User: The target is a flavodoxin-like fold domain-containing protein from Gammaproteobacteria, possibly just one domain of it.

Target sequence: MRNVLILNGNPKQQSLCHTISNTYQSGLTPVHNIRRLDLESMAFDPDLSGGYDSSKTLEPSLLEFQKMLLWADHITIVSPIWWGGIPAKLKGLMDRSLLPGFAFKYESGNPNVIPLLEGKTSQLILTMDAPEEYAQVQADPVLAQLNQFTLQFCGIECLEPVFLCSASFVDNDKIVDWQANVRELASRMV

The starting design is an 84-residue minibinder: SYILTEEEIKELQSYFEKYGYSPEAQQILLLMGVLLEDDEEGAERLIEIIKSGDKDALKDFYNEAAEDPDFPLKADDYKDILGF

Structure prediction before any mutation:
């Protein structure tokens, strides 16, 4: 039994990521506790305009995300790749929520970072226009930024990502195959 | 359940600044309030303690919450951030 947080990271209403998030959720076995966040429904300013030097009011949506992340043993993030990155609002969620004191800290006189979110796992499900042959090349900048330098920096163990390729050219039969694969992926959560 | 509004968060921020809490400590105190969303009496008690500036009462409140094995903010790192 695990506490599973599902984050639909597409800010667009009625997105493919919303559908994939629903499919993933339906594939989880009943023994798991499930919570869901849809970025499209979260209200917050994505601009970390004061950096780390000044306190910017944490909106209730950001506090709710921090609470759900603390609760979670695992987070699955479903996101498109836009311009070699994640959507600006999803990056803004990371910038505004994964703050010093919550997700990591520095010790006085020690240049190394102490991660505060150890013991958690994550998995990315990425949609992209690139065909499968080029999926890794399209995903590499996202995996470096989000997995290595964001989630792992905070102590979260990043599991093998899943790529859903040729998203703009997918017909209904292909979507059914994706949904079957995503459902199977979720069913293997132990 | 208890929900902190943006206006309530801004009000608490003025007290945090008045009593000299670091930005990191302010964040942890807000999270403690959110974690009490199903305990209205506990949430109201925490808010009253914060507004009073009674840091000994706040430490006692934190230590009482940390007796719960499922309290997610009991690690020594969070206690250090709060100054306890």
């Amino acid at each position: 039994m695990r506490n599973v947080l599902i984050l639909n990271g597409n800010p667009k209403q009625q997105s493919l990521c919303h559908t994939i998030s629903n499919t993933y959720q339906s594939g989880l076995t009943p023994v798991h506790n499930i919570r869901r966040l849809d970025l499209e429904s979260m209200a917050f300013d994505p601009d970390l305009s004061g950096g780390y030097d000044s306190s910017k009011t944490l909106e209730p949506s950001l506090l709710e995300f921090q609470k759900m992340l603390l609760w979670a043993d695992h987070i699955t993030i479903v996101s498109p790749i836009w311009w070699g990155g994640i959507p600006a609002k999803l990056k803004g969620l990371m910038d505004r929520s994964l703050l010093p004191g919550f997700a990591f800290k520095y010790e006085s006189g020690n240049p190394n970072v102490i991660p505060l979110l150890e013991g958690k796992t994550s998995q990315l499900i990425l949609t992209m226009d690139a065909p499968e042959e080029y999926a890794q090349v399209q995903a590499d900048p996202v995996l470096a930024q989000l997995n290595q330098f964001t989630l792992q920096f905070c102590g979260i163990e990043c599991l093998e990502p899943v790529f859903l390729c040729s998203a703009s050219f997918v017909d209904n039969d292909k979507i059914v195959d994706w949904q079957a694969n995503v459902r199977e992926l979720a069913s293997r959560m132990v | 359940s208890y929900i902190l509004t943006e206006e309530e968060i801004k009000e608490l921020q003025s007290y945090f600044e008045k009593y000299g809490y670091s930005p990191e400590a302010q964040q942890i105190l807000l999270l403690m309030g959110v974690l009490l969303e199903d305990d209205e009496e506990g949430a109201e008690r925490l808010i009253e303690i914060i507004k009073s500036g009674d840091k000994d009462a706040l430490k006692d409140f934190y230590n009482e919450a940390a007796e719960d094995p499922d309290f997610p903010l009991k690690a020594d790192d969070y206690k250090d951030i709060l100054g306890f």

Where on the target does it sit?

Model: The site includes a helix bearing Pro60, Leu63, Gln66, Lys67 and Leu70, and the preceding loop with Thr57 and Leu58. It extends across the loop from Leu99 to Phe102 to Lys105 and Leu116. All structures and outcomes here are computed predictions of the interface, not measurements.

User: What happens in a mutant with Q13Y and L31E?

Model: Binder Gln13, in helix 1, hydrogen-bonds to target Thr57, while binder Leu31, in helix 2, rests against target Leu63, Gln66 and Phe102. The mutant scores far below its parent, the best design so far. It has no reliable predicted placement, so its contacts are unknown. A charge among largely nonpolar neighbours may be costly, but the tyrosine could also contribute.

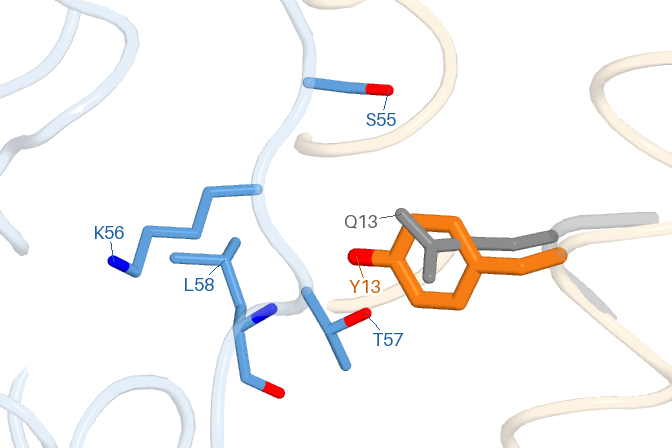
Q13Y is overlaid on the parent's pose near target Ser55 to Leu58, with the old side chain gray, the new one orange and target residues blue. Here and below, any dashes link polar atoms that lie close in one sampled model; the description keeps to bonds found in a majority of the models.

User: What about L4F with E24L?

Model: Binder Leu4, in a loop, only grazes target Pro60, and binder Glu24, in helix 2, lies against target Pro100 and Gly101. The modelled interface deteriorates. Phe4 stays peripheral, while Leu24 keeps only Pro100. Among other shifts, binder Gln27 loses its hydrogen bond to target Gln66, and binder Ile9 and Leu31 leave target Leu63. The added nonpolar surface seems to find no new partner, though neither edit can be blamed alone.

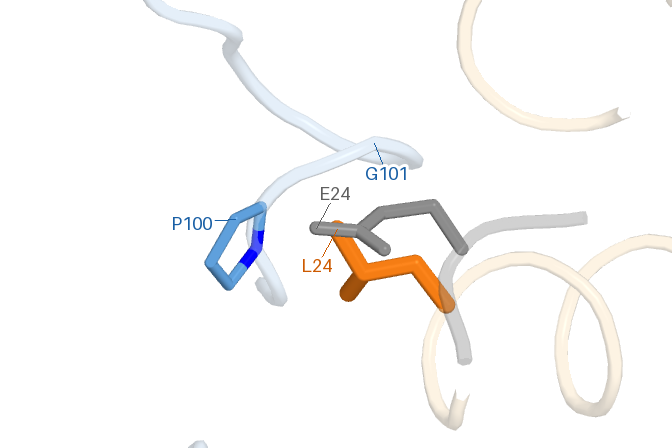
E24L is shown beside target Pro100 and Gly101.

User: How does L30W fare?

Model: Binder Leu30, in helix 2, meets target Leu63. The edit is predicted to weaken binding. Trp30 touches target Thr57 instead, binder Ile9 loses target Pro60 and Leu63, and binder Gln27 loses target Leu58. The indole is probably too bulky to preserve the surrounding packing.

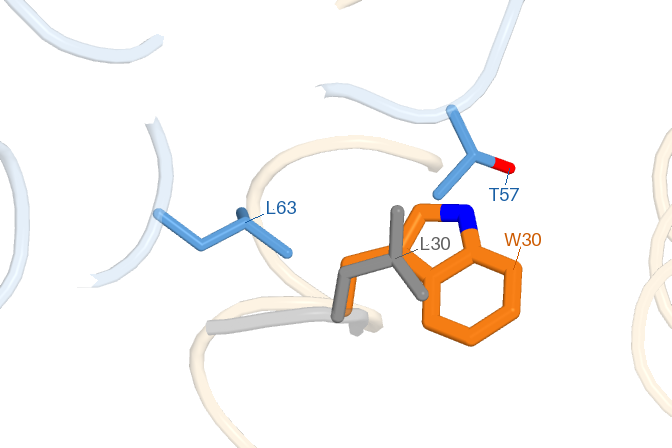
L30W is shown with target Thr57 and Leu63.

User: And Y78R?

Model: Binder Tyr78, in helix 5, hydrogen-bonds to the backbone of target Phe102. The modelled interface improves, and this mutant becomes the parent. Arg78 bonds to the backbones of target Gly101, Phe102 and Leu116 and also leans on Leu116. Nearby, binder Leu31 trades target Leu63 for Lys67 and Leu70. The gain likely comes from arginine's guanidinium group, which can donate hydrogen bonds to several backbone carbonyls at once, unlike a single hydroxyl.

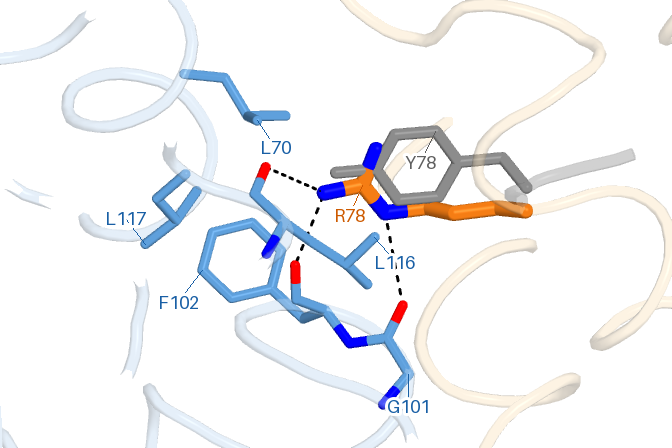
Y78R is shown among target Leu70, Gly101, Phe102 and Leu116.

User: What do L31P and E37R do together?

Model: Binder Leu31 now touches target Gln66, Lys67, Leu70 and Phe102, and binder Glu37, in a loop, forms a salt bridge with that lysine. The modelled interaction gets much weaker, and no dependable arrangement emerges. Proline could distort helix 2, and arginine would put a positive charge beside another, but their effects cannot be separated.

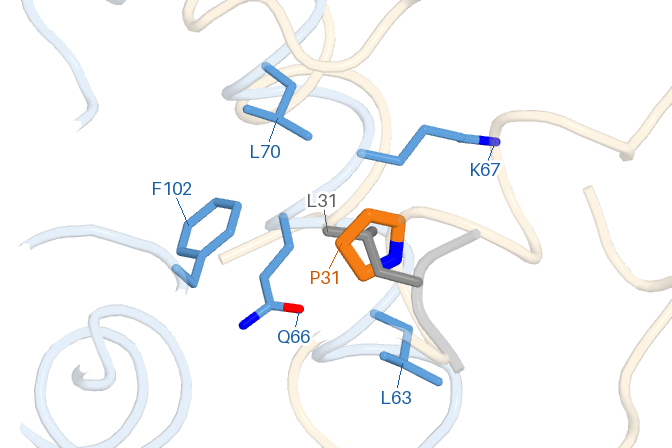
L31P is overlaid on the parent's pose beside target Leu63, Gln66, Lys67, Leu70 and Phe102.

User: How about L30R with E37D?

Model: Binder Leu30 contacts target Leu63, while binder Glu37 pairs with target Lys67. This mutant scores far below the parent and cannot be placed with confidence. Arginine plausibly suits the nonpolar contact poorly, and aspartate, though still negative, may be too short for the salt bridge. Either or both could be responsible.

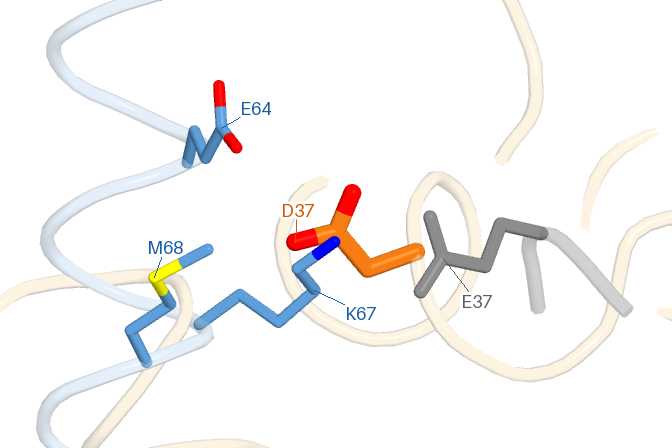
E37D is overlaid on the parent's pose near target Glu64, Lys67 and Met68.

User: What comes of Q13E and E24Y?

Model: In this parent, binder Gln13 just brushes target Ser55 and Thr57, and binder Glu24 still covers target Pro100 and Gly101. The modelled interface deteriorates sharply. Glu13 packs against Thr57 and hydrogen-bonds to it, but Tyr24 retains only Pro100. Binder Asp77 and Asp80 gain contacts with target Lys105, yet binder Gln27 loses its bond to target Gln66, and binder Leu31 and Leu73 leave target Leu70. The E24L mutant also lost the Gln66 bond, suggesting that large hydrophobic groups fit poorly at binder position 24, although neither mutant isolates that edit.

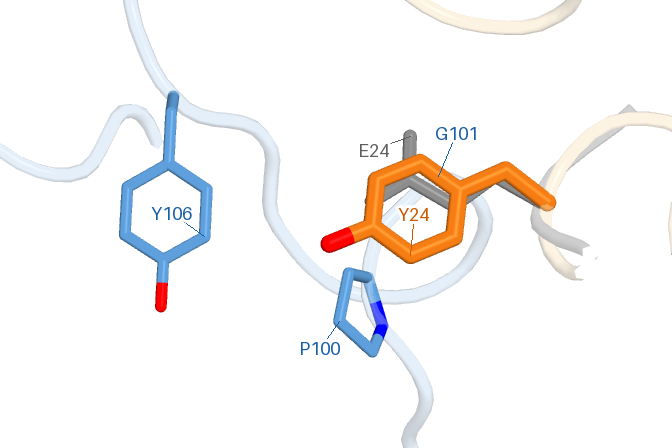
E24Y is shown with target Pro100, Gly101 and Tyr106.

User: What does E37K do?

Model: It replaces the binder glutamate that packs and pairs with target Lys67. The modelled interaction gets weaker. Binder Lys37 sits close to that lysine, so attraction presumably gives way to repulsion. As a lone edit, it gives more direct support for a negative charge here.

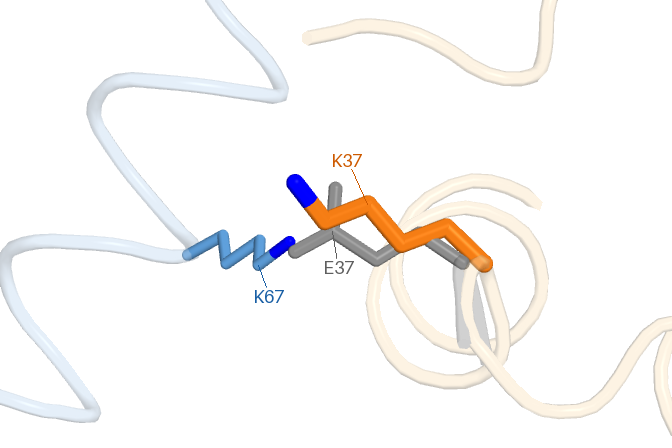
E37K is shown next to target Lys67.

User: And I81W?

Model: Binder Ile81, in helix 5, lies against target Gly101 and Lys105. The edit is predicted to weaken binding greatly, and the binder's position becomes uncertain. Packing against glycine means approaching the target's backbone closely, which may leave no room for tryptophan.

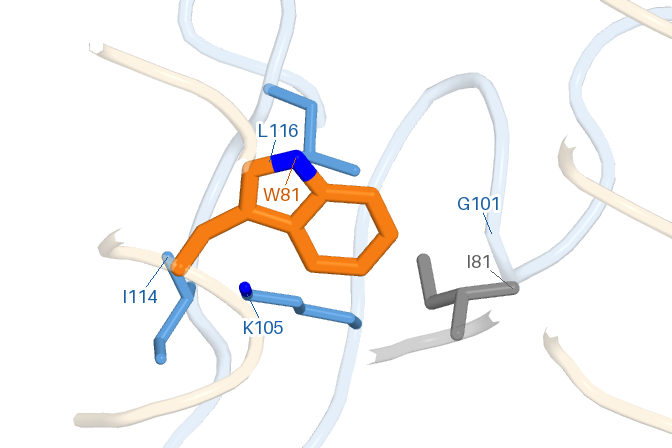
I81W is overlaid on the parent's pose near target Gly101, Lys105, Ile114 and Leu116.

User: What happens with E24D?

Model: Binder Glu24 rests on target Pro100 and Gly101. The mutant scores about level with the parent, which is retained. The shorter Asp24 hardly reaches either residue, so close packing here appears dispensable. Keeping a polar or acidic side chain may matter more.

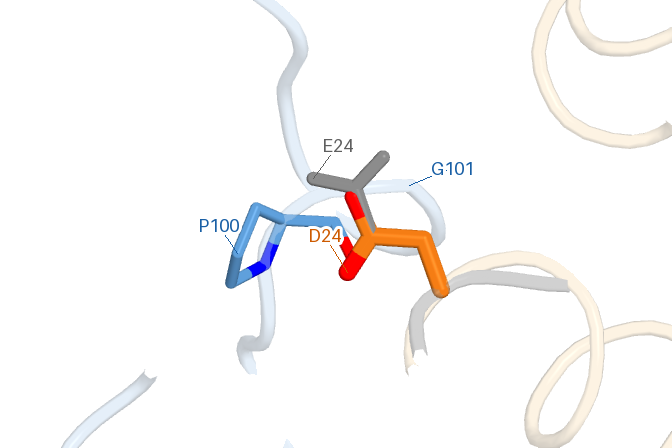
E24D is shown beside target Pro100 and Gly101.

User: How does D80K fare?

Model: Binder Asp80, in helix 5, makes a salt bridge with target Lys105. The modelled interaction gets far weaker, with no trustworthy placement from which to read contacts. The likely cause resembles that for E37K: a positive side chain replaces the acidic partner of a target lysine.

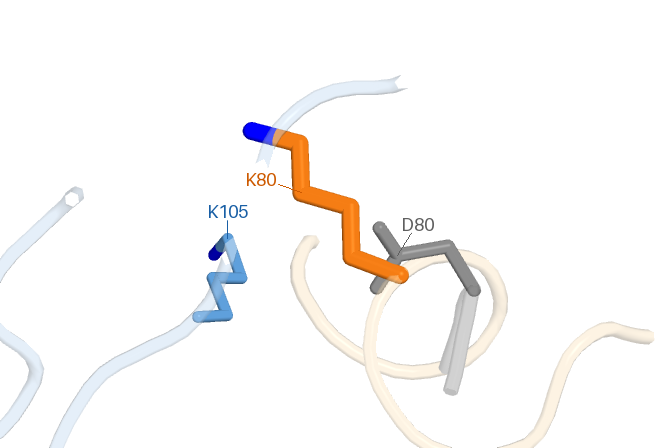
D80K is overlaid on the parent's pose beside target Lys105.

User: What about R78K?

Model: Binder Arg78 bonds to the target backbone at Gly101, Phe102 and Leu116. With lysine, the modelled interface deteriorates severely. Lys78 only skims those residues, and hydrogen bonds from binder Gln27 to target Pro100 and from binder Asp77 to target Lys105 disappear. Positive charge alone seems insufficient; arginine's reach and spread of donors probably make the difference.

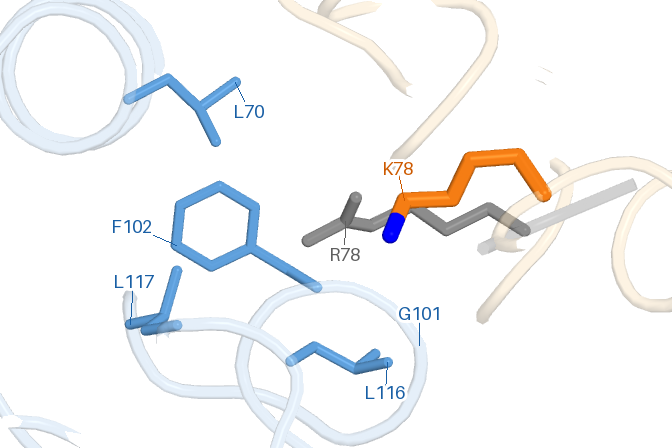
R78K is shown among target Leu70, Gly101, Phe102 and Leu116.

User: And L30I?

Model: Binder Leu30 sits against target Leu63. The mutant scores below the parent. Ile30 keeps that contact, but binder Ile9, Gln27 and Leu31 lose their packing on target Pro60, Leu58 and Lys67, respectively. Isoleucine branches closer to the backbone, which may shift how the helix sits. Together with L30W, this suggests that shape matters as well as hydrophobicity.

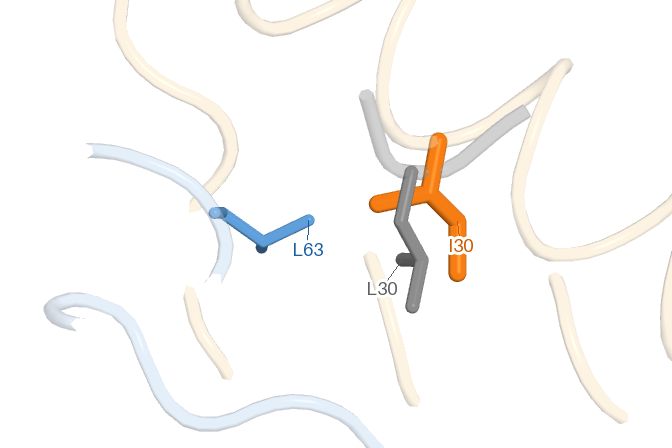
L30I is shown with target Leu63.

User: What does Q27N do?

Model: Binder Gln27, in helix 2, touches target Leu58 and Leu99 and hydrogen-bonds to target Gln66 and the Pro100 backbone. The edit is predicted to strengthen binding and joins Y78R in the parent. Asn27 keeps the Leu58 contact and the Gln66 bond but gives up the others. A shorter amide might fit with less strain, though the contacts alone do not explain the gain.

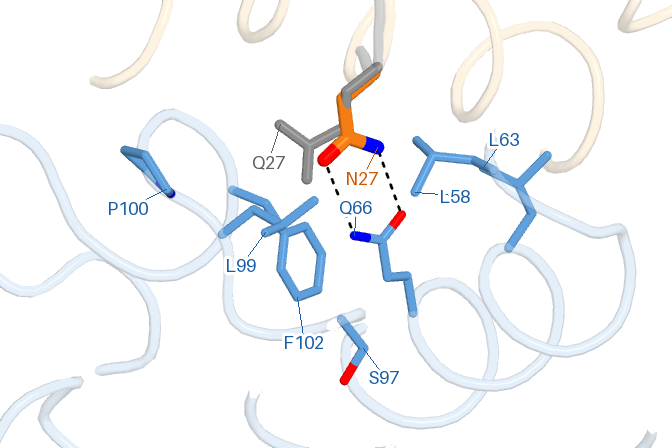
Q27N is shown with target residues including Leu58, Gln66, Leu99 and Pro100.

User: How about A43K with A75L?

Model: Binder Ala43, in helix 3, and Ala75, in helix 5, have no consistent contact with the target. The mutant scores above the parent, so both edits are carried forward. Neither new side chain engages the target steadily. Elsewhere, binder Tyr2 gains target Pro60 and Ser61, and binder Leu35 reaches target Leu70 as binder Pro72 leaves it. Binder Arg78 loses its hydrogen bond to target Leu116. The effect may be indirect, through the binder's own conformation, and cannot be assigned to either edit.

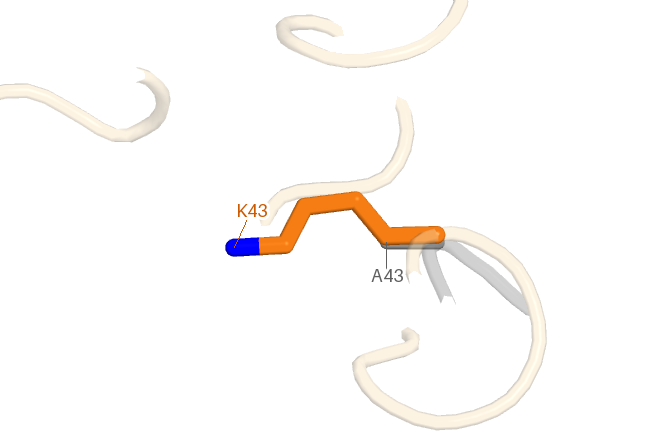
A43K is shown with no target residue near enough to draw.

User: What happens with L31Q?

Model: Binder Leu31 packs against target Gln66, Lys67, Leu70 and Phe102. The modelled interaction is essentially unchanged, and the parent stays. Gln31 loses Phe102 but keeps the rest, adding hydrogen bonds to target Gln66 and the Leu63 backbone, while binder Arg78 regains its bond to target Leu116. These bonds may offset the lost packing. The position thus tolerates a neutral polar group, so any harm from the earlier glutamate or proline more likely reflects charge or helix distortion.

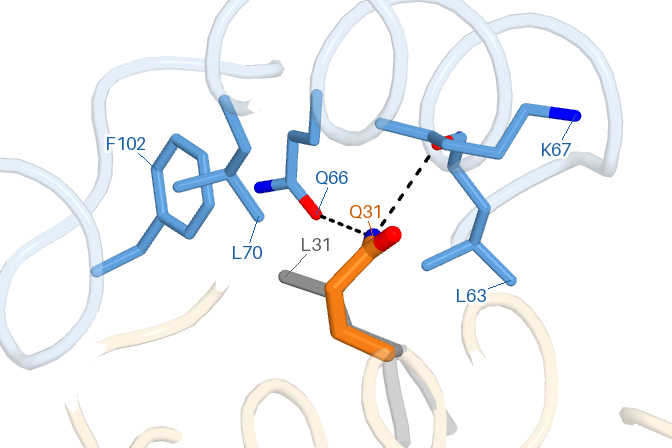
L31Q is shown among target Leu63, Gln66, Lys67, Leu70 and Phe102.

User: Which design is best overall?

Model: The one carrying Q27N, A43K, A75L and Y78R. It scores far above the starting design, and its interface is predicted with confidence.

Its sequence is: SYILTEEEIKELQSYFEKYGYSPEAQNILLLMGVLLEDDEEGKERLIEIIKSGDKDALKDFYNEAAEDPDFPLKLDDRKDILGF

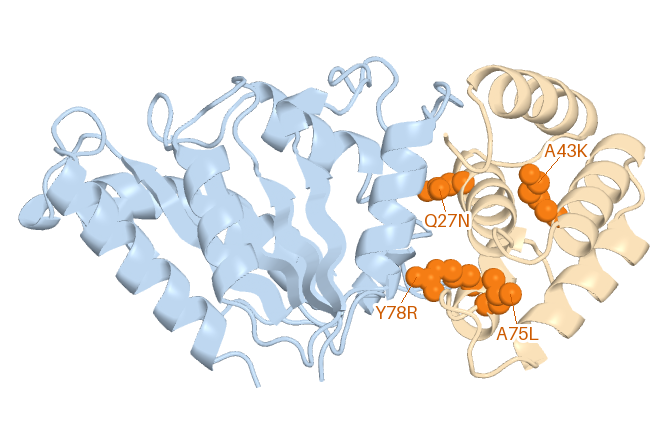
The final complex is shown with the target pale blue, the binder pale orange and side chains that differ from the start as orange spheres.

User: What does this target want from a binder?

Model: Along binder helix 2, the predictions favor asparagine at 27, bonding to target Gln66, and leucine at 30, against target Leu63. Binder position 31 accepts leucine or glutamine. Binder Val34 and Leu35 extend the packing along the target helix, though neither was varied.

In binder helix 5, they favor arginine at 78 for the target backbone around Gly101 and Phe102, and isoleucine over tryptophan at 81. Binder Glu37 and Asp80 supply acidic partners for target Lys67 and Lys105, while either acid serves at binder position 24. Binder Lys43 and Leu75 are favored as a pair, without steady target contact.

The predictions argue against positive charges facing the target's lysines, tryptophan at binder positions 30 or 81, and the seemingly conservative L30I and R78K. Less certainly, because those edits came in pairs, they disfavor arginine at 30, glutamate or proline at 31, and large hydrophobic side chains at 24.